# Substitutions in an antibody Fv designed against an Acinetobacter efflux pump protein

The target is the RND efflux pump membrane fusion protein barrel-sandwich domain-containing protein from Acinetobacter.

Target sequence, possibly a single domain (residues cited without a prefix): MIREQIENKQKQMGVLSQRRATTVRTKELYQEQYKLGTRTVVDLLNAEQAIHSAAQEIESARYDIYSAIVQYIQVTGRTRDIYALNSISIQGFEVQP

Starting Fv (heavy chain H:, light chain L:, each numbered sequentially): VH: QVQLVQSGAEVKKPGSSVKVSCKASGYTFTGLIVNWVRQAPGQGLEWMGWIDTDTDVTYYNPKFKGRVTITADKSTSTAYMELSSLRSEDTAVYYCAREGKRTYAGYWGQGTTVTVSS VL: DIVMTQSPDSLAVSLGERATINCRSSQSLLTEFGVNFLEWYQQKPGQPPKLLIYKASLRASGVPDRFSGSGSGTDFTLTISSLQAEDVAVYYCFHDYTPLPTFGGGTKVEIK

Backbone model:
């Protein structure tokens, strides 16, 4: 239910972060190859678009995780866990039972 | 002249925790992935997890999930790996490694030996 | 998880001769960008690993020309064209195709 949604989004964020990082490294190679005349600007534009899309999806997933955590607190009746929202970190998105 | 300098060797008892630091210099710390890898004596390399220092997103090897916590302190340019509930099989050298411009792990710390014994 | 299988486990080669190390992945490492997310590392006793090859075939900065990588998809090869004394080490293949990267089991290279 809500817990499963949070776990799926956390996994998605890891996949997106890795994809963004690997695409940035690929773009760095493409930029050098472009300067040497062995790579097209189309390849650079495609890499930039993929980086941008991954970054946007990461931000969307963060919001979805935050929303799901708030819903979890509402469903379980744990209103004092609102004060622990500052411990709900973008860094790894820990959700305590 | 990227440098990753790790904290010193540690001797720990089973059931305790260890926290290894990895201080970065020679580059802008934020925006690059830092990995943690370990190597038991006479064995191969084993990836433990990573942190994206831009987004603070972490990813853990399921083998260690629940016992490993990876964090970063941007103000000191330092990444940390904490391993809890230590067992004798956790005796290993622990490395931090940062992604390179075009490579996954182009820069490595010197390693931190953690010995777990009673 | 992607399983990385190296062969052989150890290799003895005479100085100046060719050393060949193979790596097979359980699934393709060739990306939509036409590059393979495969790296080779060298590790000497008491030292951290050192990157040799990235993107299957590109030498890292400062790596001698005698090291070359080849292959694509699931089958990759590291070649040391003329073995030197300082090349005695354990060599690891590695992938960064998924969020959980994995190493091969390693290949120990020794002088015959």
């Amino acid at each position: 239910m809500i817990r499963e949604q949070i776990e799926n989004k956390q996994k998605q964020m890891g996949v997106l972060s890795q994809r963004r990082a690997t695409t940035v490294r690929t773009k760095e190679l493409y930029q050098e190859q472009y300067k040497l005349g062995t790579r097209t600007v189309v390849d650079l534009l495609n890499a930039e678009q993929a980086i941008h899309s991954a970054a946007q999806e990461i931000e969307s997933a963060r919001y979805d995780i935050y929303s799901a955590i708030v819903q979890y607190i509402q469903v379980t009746g744990r209103t004092r866990d609102i004060y622990a929202l500052n411990s709900i970190s973008i860094q790894g998105f820990e959700v305590q039972p | 002249q990227v440098q990753l300098v790790q904290s010193g060797a540690e001797v720990k008892k089973p059931g305790s925790s260890v926290k290894v630091s990895c201080k970065a210099s020679g580059y802008t710390f934020t925006g690059l992935i830092v990995n943690w890898v370990r190597q038991a004596p006479g064995q191969g390399l084993e990836w433990m997890g990573w942190i994206d220092t831009d987004t603070d997103v972490t990813y853990y090897n399921p083998k260690f999930k629940g016992r490993v916590t990876i964090t970063a302190d941007k103000s000191t340019s330092t990444a940390y790996m904490e391993l809890s509930s230590l067992r004798s099989e956790d005796t290993a050298v622990y490395y931090c490694a940062r992604e390179g411009k075009r490579t996954y792990a182009g820069y490595w710390g010197q390693g931190t030996t953690v010995t777990v014994s009673s | 998880d992607i399983v990385m299988t190296q062969s052989p486990d150890s290799l003895a080669v005479s100085l100046g001769e060719r050393a060949t190390i193979n790596c097979r992945s359980s699934q393709s490492l060739l990306t939509e960008f036409g590059v393979n997310f495969l790296e080779w590392y060298q590790q000497k006793p008491g030292q951290p690993p050192k990157l040799l090859i990235y993107k299957a075939s590109l030498r890292a900065s400062g790596v001698p020309d005698r090291f070359s990588g080849s292959g694509s998809g699931t089958d990759f090869t590291l070649t040391i064209s003329s073995l030197q004394a300082e090349d005695v080490a354990v060599y690891y293949c590695f992938h960064d195709y998924t969020p959980l990267p994995t190493f091969g089991g390693g290949t120990k290279v020794e002088i015959k």

All structures, and all gains, losses and neutral effects described here, are computational estimates rather than measurements.

## The CDR3 loops near target Arg25 and Glu32

The first mutant carries leucine in place of H:Thr58, threonine in place of H:Arg102 and asparagine in place of L:Asp96, and is predicted to be strongly deleterious. In the parent sequence, H:Arg102 of CDR-H3 lies against Glu28, Leu29 and Glu32 and forms a salt bridge with Glu32. L:Asp96 of CDR-L3 pairs with Arg25, while H:Thr58 of CDR-H2 has no stable contact. The mutant cannot be placed reliably on the target. Lost charge pairing is a plausible cause, although the substitutions cannot be judged separately.

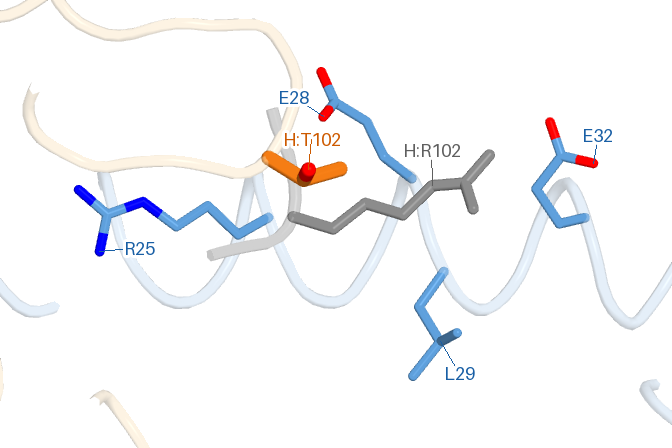
Threonine (orange) in place of H:Arg102 (gray), with target Arg25, Glu28, Leu29 and Glu32 (blue). Each close-up shows one of several predicted models, with close polar atoms joined by dashes; the description keeps to bonds found in a majority of the models.

Aspartate in place of H:Glu99, in CDR-H3, is predicted to be strongly deleterious. The glutamate forms a salt bridge with Arg25, and the mutant has no well-defined binding mode. Aspartate keeps the charge but is a methylene shorter, which suggests that the acid needs its full length to reach the arginine.

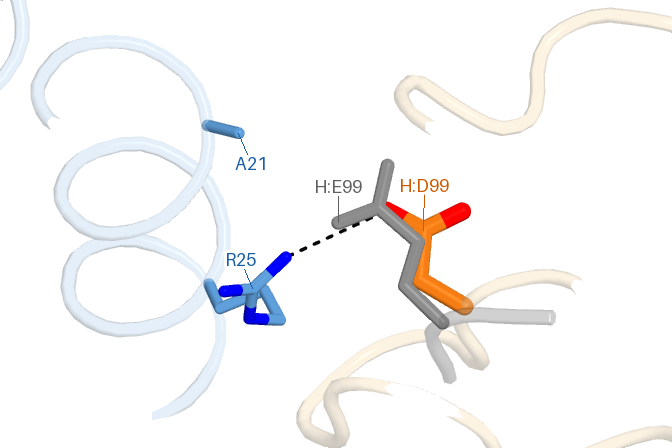
Aspartate in place of H:Glu99, with target Ala21 and Arg25.

## CDR-H2 and the light-chain loops

Combining tyrosine in place of H:Asp52, aspartate in place of H:Tyr59 and methionine in place of L:Tyr97 is predicted to be strongly deleterious. In the parent sequence, H:Asp52 hydrogen-bonds to Ser17, H:Tyr59 covers Gly14, and the backbone of L:Tyr97 bonds to Gln18. No dependable complex emerges for the mutant. A bulky ring may crowd Ser17, and a short acid may be a poor cover for the exposed helix surface at Gly14.

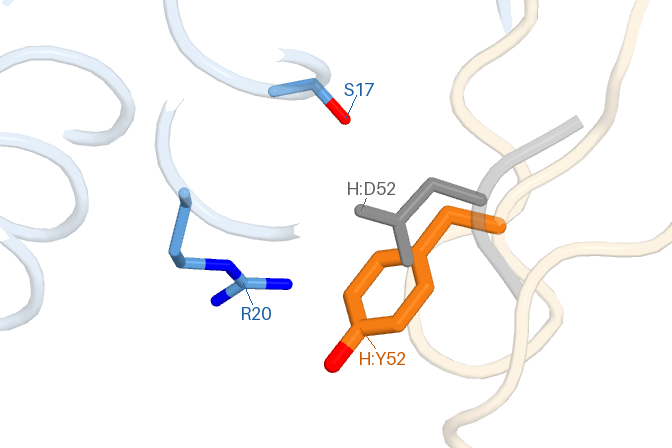
Tyrosine in place of H:Asp52, overlaid on the parent pose, with target Ser17 and Arg20.

A mutant with phenylalanine in place of H:Lys101, tyrosine in place of L:Phe33 and glutamine in place of L:Val35 is predicted to be strongly deleterious. H:Lys101 originally rests against Glu28. In CDR-L1, L:Phe33 nestles among Thr23, Thr26, Tyr30 and Ala47, and L:Val35 grazes Thr26 and Tyr30. The mutant's position is uncertain, so a poorly accommodated hydroxyl and the loss of positive charge near Glu28 are only possible explanations.

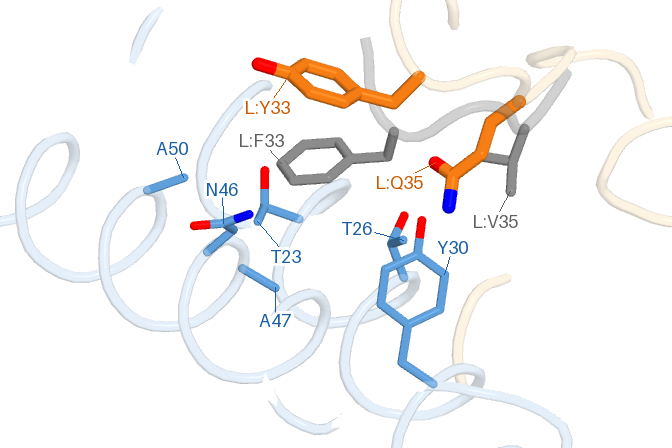
Tyrosine in place of L:Phe33 and glutamine in place of L:Val35, overlaid on the parent pose, with target Thr23, Thr26, Tyr30 and Ala47.

## Heavy-chain contacts along the target helix

Leucine in place of H:Arg102 is predicted to be deleterious. Leucine could in principle pack against Leu29, but it cannot reproduce the salt bridge with Glu32, and the mutant lacks a reliable orientation. Hydrophobic contact alone appears insufficient beside this acidic patch.

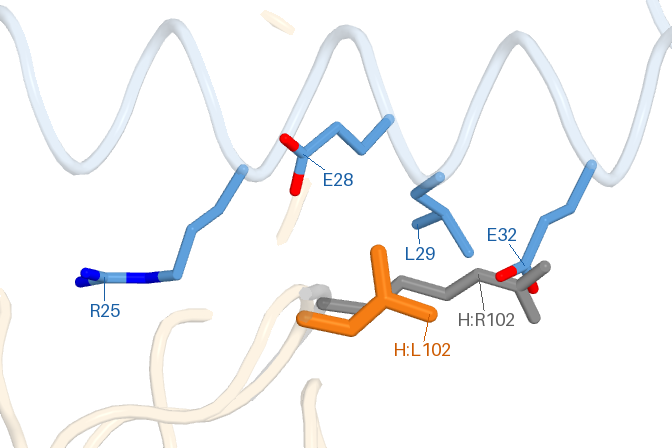
Leucine in place of H:Arg102, with target Arg25, Glu28, Leu29 and Glu32.

In CDR-H1, phenylalanine in place of H:Ile33 is predicted to be neutral. Isoleucine contacts Ala21, and the larger ring also reaches Ser17 and Gln18. The broader contact brings no evident advantage, and the parent sequence keeps isoleucine.

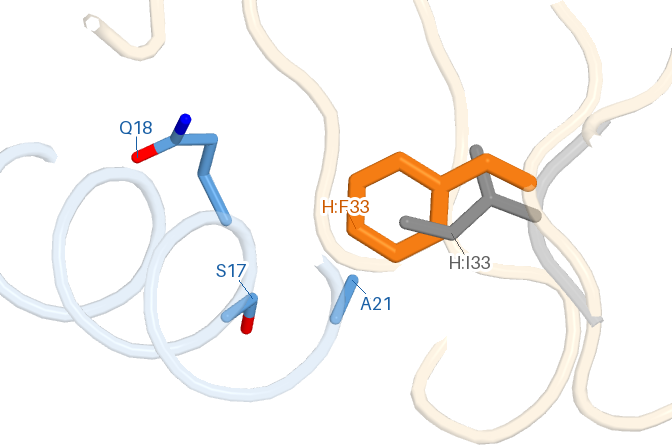
Phenylalanine in place of H:Ile33, with target Ser17, Gln18 and Ala21.

Alanine in place of H:Tyr104, in CDR-H3, is predicted to be beneficial and enters the parent sequence. Both residues make only marginal contact with Arg25, but in the mutant L:Lys55 of CDR-L2 no longer lies close to that arginine. Removing the ring may therefore act indirectly, allowing an adjustment that eases repulsion between the positive charges.

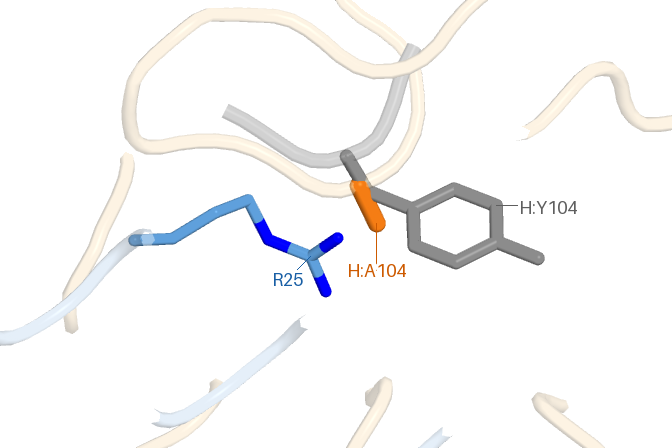
Alanine in place of H:Tyr104, with target Arg25.

## CDR-H2 and peripheral light-chain positions

Lysine in place of H:Thr55 is predicted to be neutral and is not retained. Threonine only brushes Gly92 in the current parent sequence, whereas lysine lies against Arg62 and Gln91. The added packing may be offset by the like charge of Arg62.

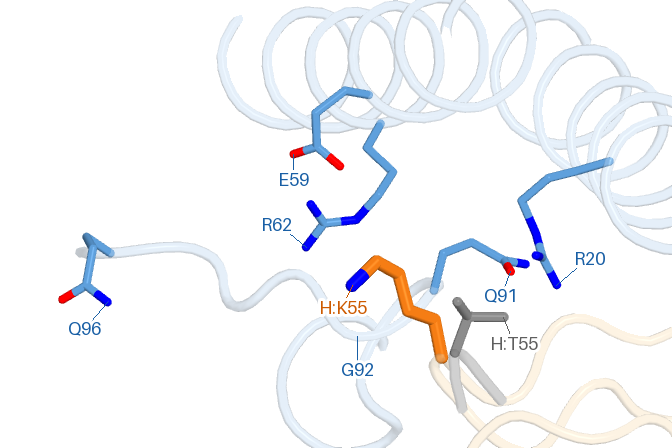
Lysine in place of H:Thr55, with target residues including Arg62, Gln91 and Gly92.

Together, glutamine in place of H:Tyr59, tryptophan in place of L:Tyr54 and phenylalanine in place of L:Tyr97 are predicted to be strongly deleterious. H:Tyr59 sits over Gly14, while the framework residue L:Tyr54 and the CDR-L3 residue L:Tyr97 only skim Leu29 and Gln18, respectively. The mutant yields no trustworthy complex. Losing the ring over Gly14 may contribute, but that substitution is not isolated.

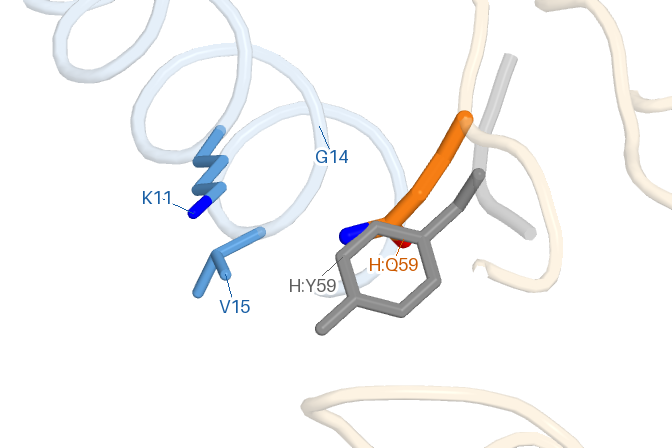
Glutamine in place of H:Tyr59, with target Lys11, Gly14 and Val15.

Serine in place of H:Asp52 is predicted to be strongly deleterious. The hydrogen bond to Ser17 gives way to a faint contact, and L:Lys55 again approaches Arg25. H:Ile33 regains its packing against Ala21 and H:Asp54 forms a salt bridge with Arg20, but these do not compensate. The carboxylate probably helps anchor CDR-H2, a role consistent with the earlier tyrosine-containing mutant.

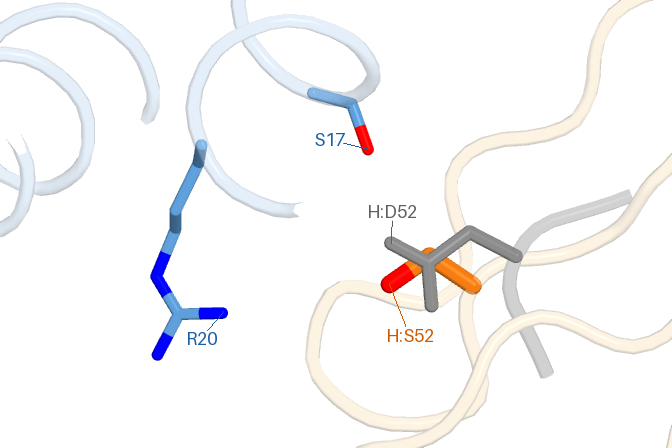
Serine in place of H:Asp52, with target Ser17 and Arg20.

## CDR-L1 and CDR-H3 from target Thr22 to Glu32

Leucine in place of L:Phe37, in CDR-L1, is predicted to be beneficial and is carried forward. Leucine preserves the contact with Thr22, while L:Val35 now packs against Thr26 and L:Lys55 against Leu29. The smaller hydrophobic side chain seems to let the light chain settle more closely onto the helix.

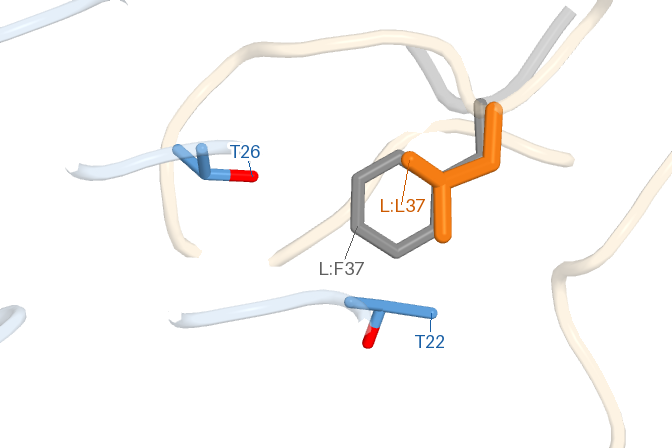
Leucine in place of L:Phe37, with target Thr22 and Thr26.

The effect of lysine in place of H:Arg102 is predicted to be neutral, so arginine stays. Both contact Glu28, Leu29 and Glu32, and lysine forms a salt bridge with Glu32 that arginine lacks in the current parent model. Set beside the leucine result at this position, this suggests that either long, positively charged side chain can serve.

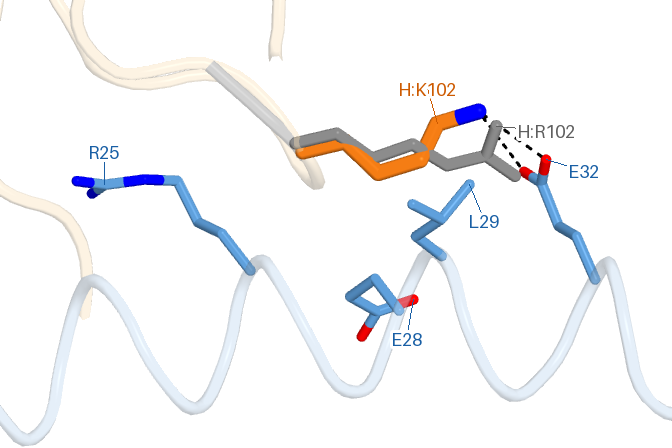
Lysine in place of H:Arg102, with target Arg25, Glu28, Leu29 and Glu32.

A mutant bearing tryptophan in place of H:Arg102, threonine in place of L:Val35 and glutamine in place of L:Leu37 is predicted to be deleterious. Tryptophan keeps the arginine's packing partners and hydrogen-bonds to the backbone of Glu28. Elsewhere, H:Asp52 gains a salt bridge with Arg20, and the backbone of H:Thr103 bonds to Arg25. However, the more polar CDR-L1 residues retain only glancing contact with Thr26 and Thr22. Looser packing there, the lost positive charge, or both may outweigh the new bonds.

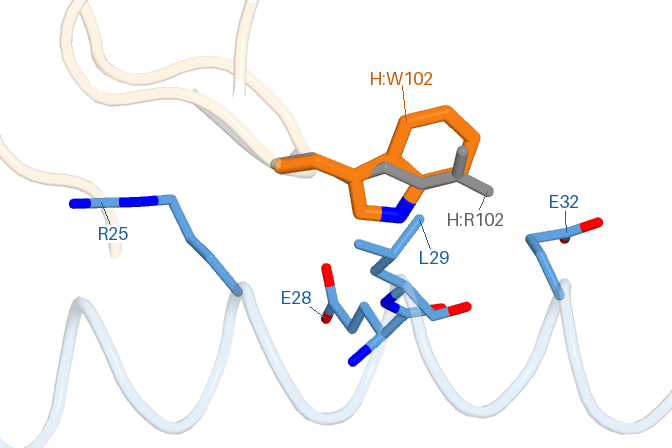
Tryptophan in place of H:Arg102, with target Arg25, Glu28, Leu29 and Glu32.

Aspartate in place of H:Gly100, tryptophan in place of H:Arg102 and glutamine in place of L:Tyr97 are jointly predicted to be strongly deleterious. H:Gly100 and L:Tyr97 make little contact with Arg25 and Gln18, respectively, and the mutant cannot be positioned with confidence, so the contacts explain little. Besides removing the positive charge near Glu32, the substitutions may disturb a CDR-H3 conformation that depends on glycine.

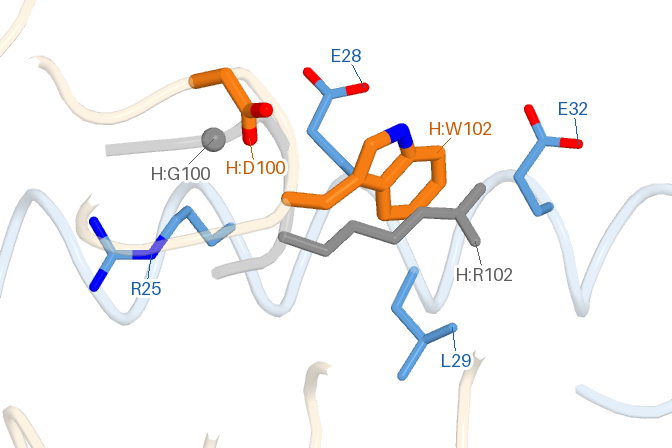
Tryptophan in place of H:Arg102 and aspartate in place of H:Gly100, with target Arg25, Glu28, Leu29 and Glu32.

## The flanking loops CDR-H2, CDR-L1 and CDR-L3

Combining valine in place of H:Thr55, aspartate in place of L:Thr31 and histidine in place of L:Thr98 is predicted to be beneficial, and all three join the parent sequence. The threonines contact the target weakly at most. H:Val55 packs against Arg20 and Ile58, as suits a nonpolar side chain, and its backbone bonds to Arg62. L:His98 rests on Val15, and L:Asp31 just reaches Thr26.

Neighbouring CDR-H2 residues also engage: H:Trp50 hydrogen-bonds to Ser17, H:Asp54 pairs with Arg20, and the backbone of H:Asp56 bonds to Arg62. Packing is lost between H:Trp50 and Gly14, L:Val35 and Thr26, and L:Pro99 and Val15. A better-seated CDR-H2 may explain the gain, although no single substitution can be credited.

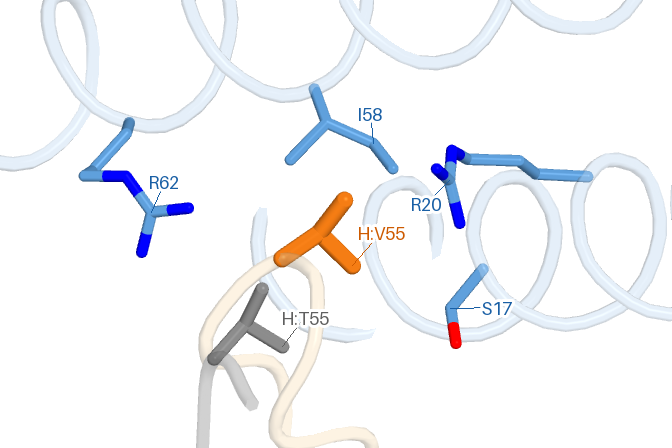
Valine in place of H:Thr55, with target Ser17, Arg20, Ile58 and Arg62.

A mutant with glutamine in place of H:Tyr59, valine in place of L:Phe33 and threonine in place of L:Pro99 is predicted to be deleterious. Glutamine still touches Gly14 but gives up the tyrosine's packing against Val15 and Gln18 and its hydrogen bond to Gln18. Valine keeps the Thr26 contact and the backbone bond to Tyr30, but loses the ring's packing against Thr23, Tyr30, Asn46, Ala47 and Ala50.

The backbone of L:Thr99 bonds to Gln18, and L:Val35 and L:Lys55 gain contacts with Tyr30 and Thr26, respectively. Meanwhile, H:Trp50 and L:Tyr97 lose their hydrogen bonds, and L:His98 no longer packs against Val15. Reduced aromatic coverage is a likely cause, though the contribution of each substitution is unresolved.

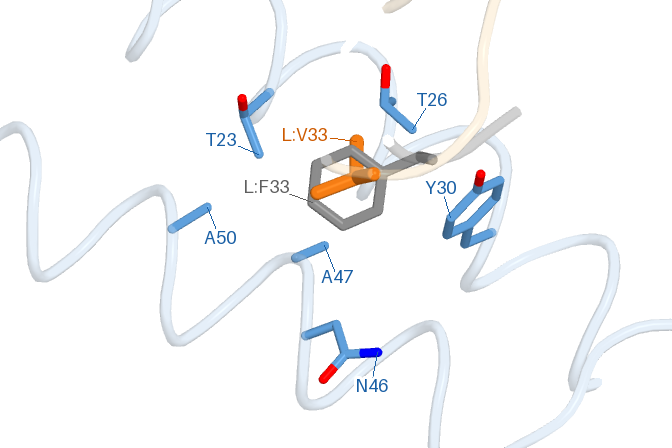
Valine in place of L:Phe33, with target Thr23, Thr26, Tyr30, Asn46, Ala47 and Ala50.

## The interface as a whole

The best design carries valine in place of H:Thr55, alanine in place of H:Tyr104, aspartate in place of L:Thr31, leucine in place of L:Phe37 and histidine in place of L:Thr98. Relative to the starting Fv, this set is predicted to be strongly beneficial, and the interface is modelled with confidence.

Final Fv: VH: QVQLVQSGAEVKKPGSSVKVSCKASGYTFTGLIVNWVRQAPGQGLEWMGWIDTDVDVTYYNPKFKGRVTITADKSTSTAYMELSSLRSEDTAVYYCAREGKRTAAGYWGQGTTVTVSS VL: DIVMTQSPDSLAVSLGERATINCRSSQSLLDEFGVNLLEWYQQKPGQPPKLLIYKASLRASGVPDRFSGSGSGTDFTLTISSLQAEDVAVYYCFHDYHPLPTFGGGTKVEIK

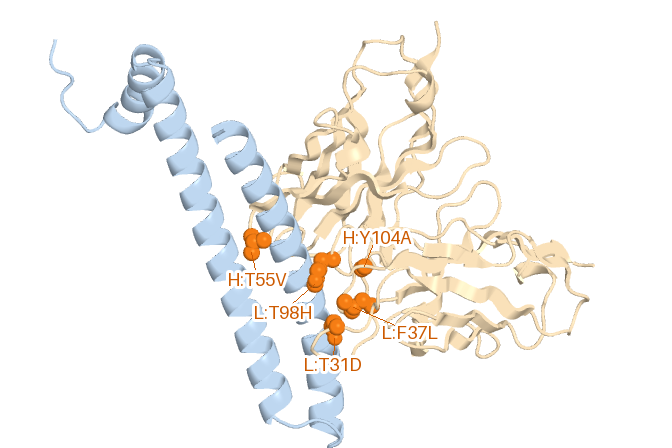
The final complex, with the target in pale blue, the Fv in pale orange and side chains that differ from the start as orange spheres.

The predictions favor a binder that complements the polar and charged groups along the target helix. This means acids at H:Glu99 and L:Asp96 facing Arg25, arginine or lysine at H:102 beside Glu32, and H:Asp52 and H:Asp54 at Ser17 and Arg20. Aromatic rings at H:Trp50, H:Tyr59 and L:Phe33 supply broad packing, although none is tested alone. Smaller nonpolar residues are preferred to the original rings at H:104 and L:37, and valine at H:55 is favored in combination with L:Asp31 and L:His98.

The predictions argue against shortening H:Glu99, removing the charge at H:52 or H:102 and, more tentatively, bringing L:Lys55 close to Arg25. Extra contact alone, as with phenylalanine at H:33 or lysine at H:55, is not expected to strengthen binding.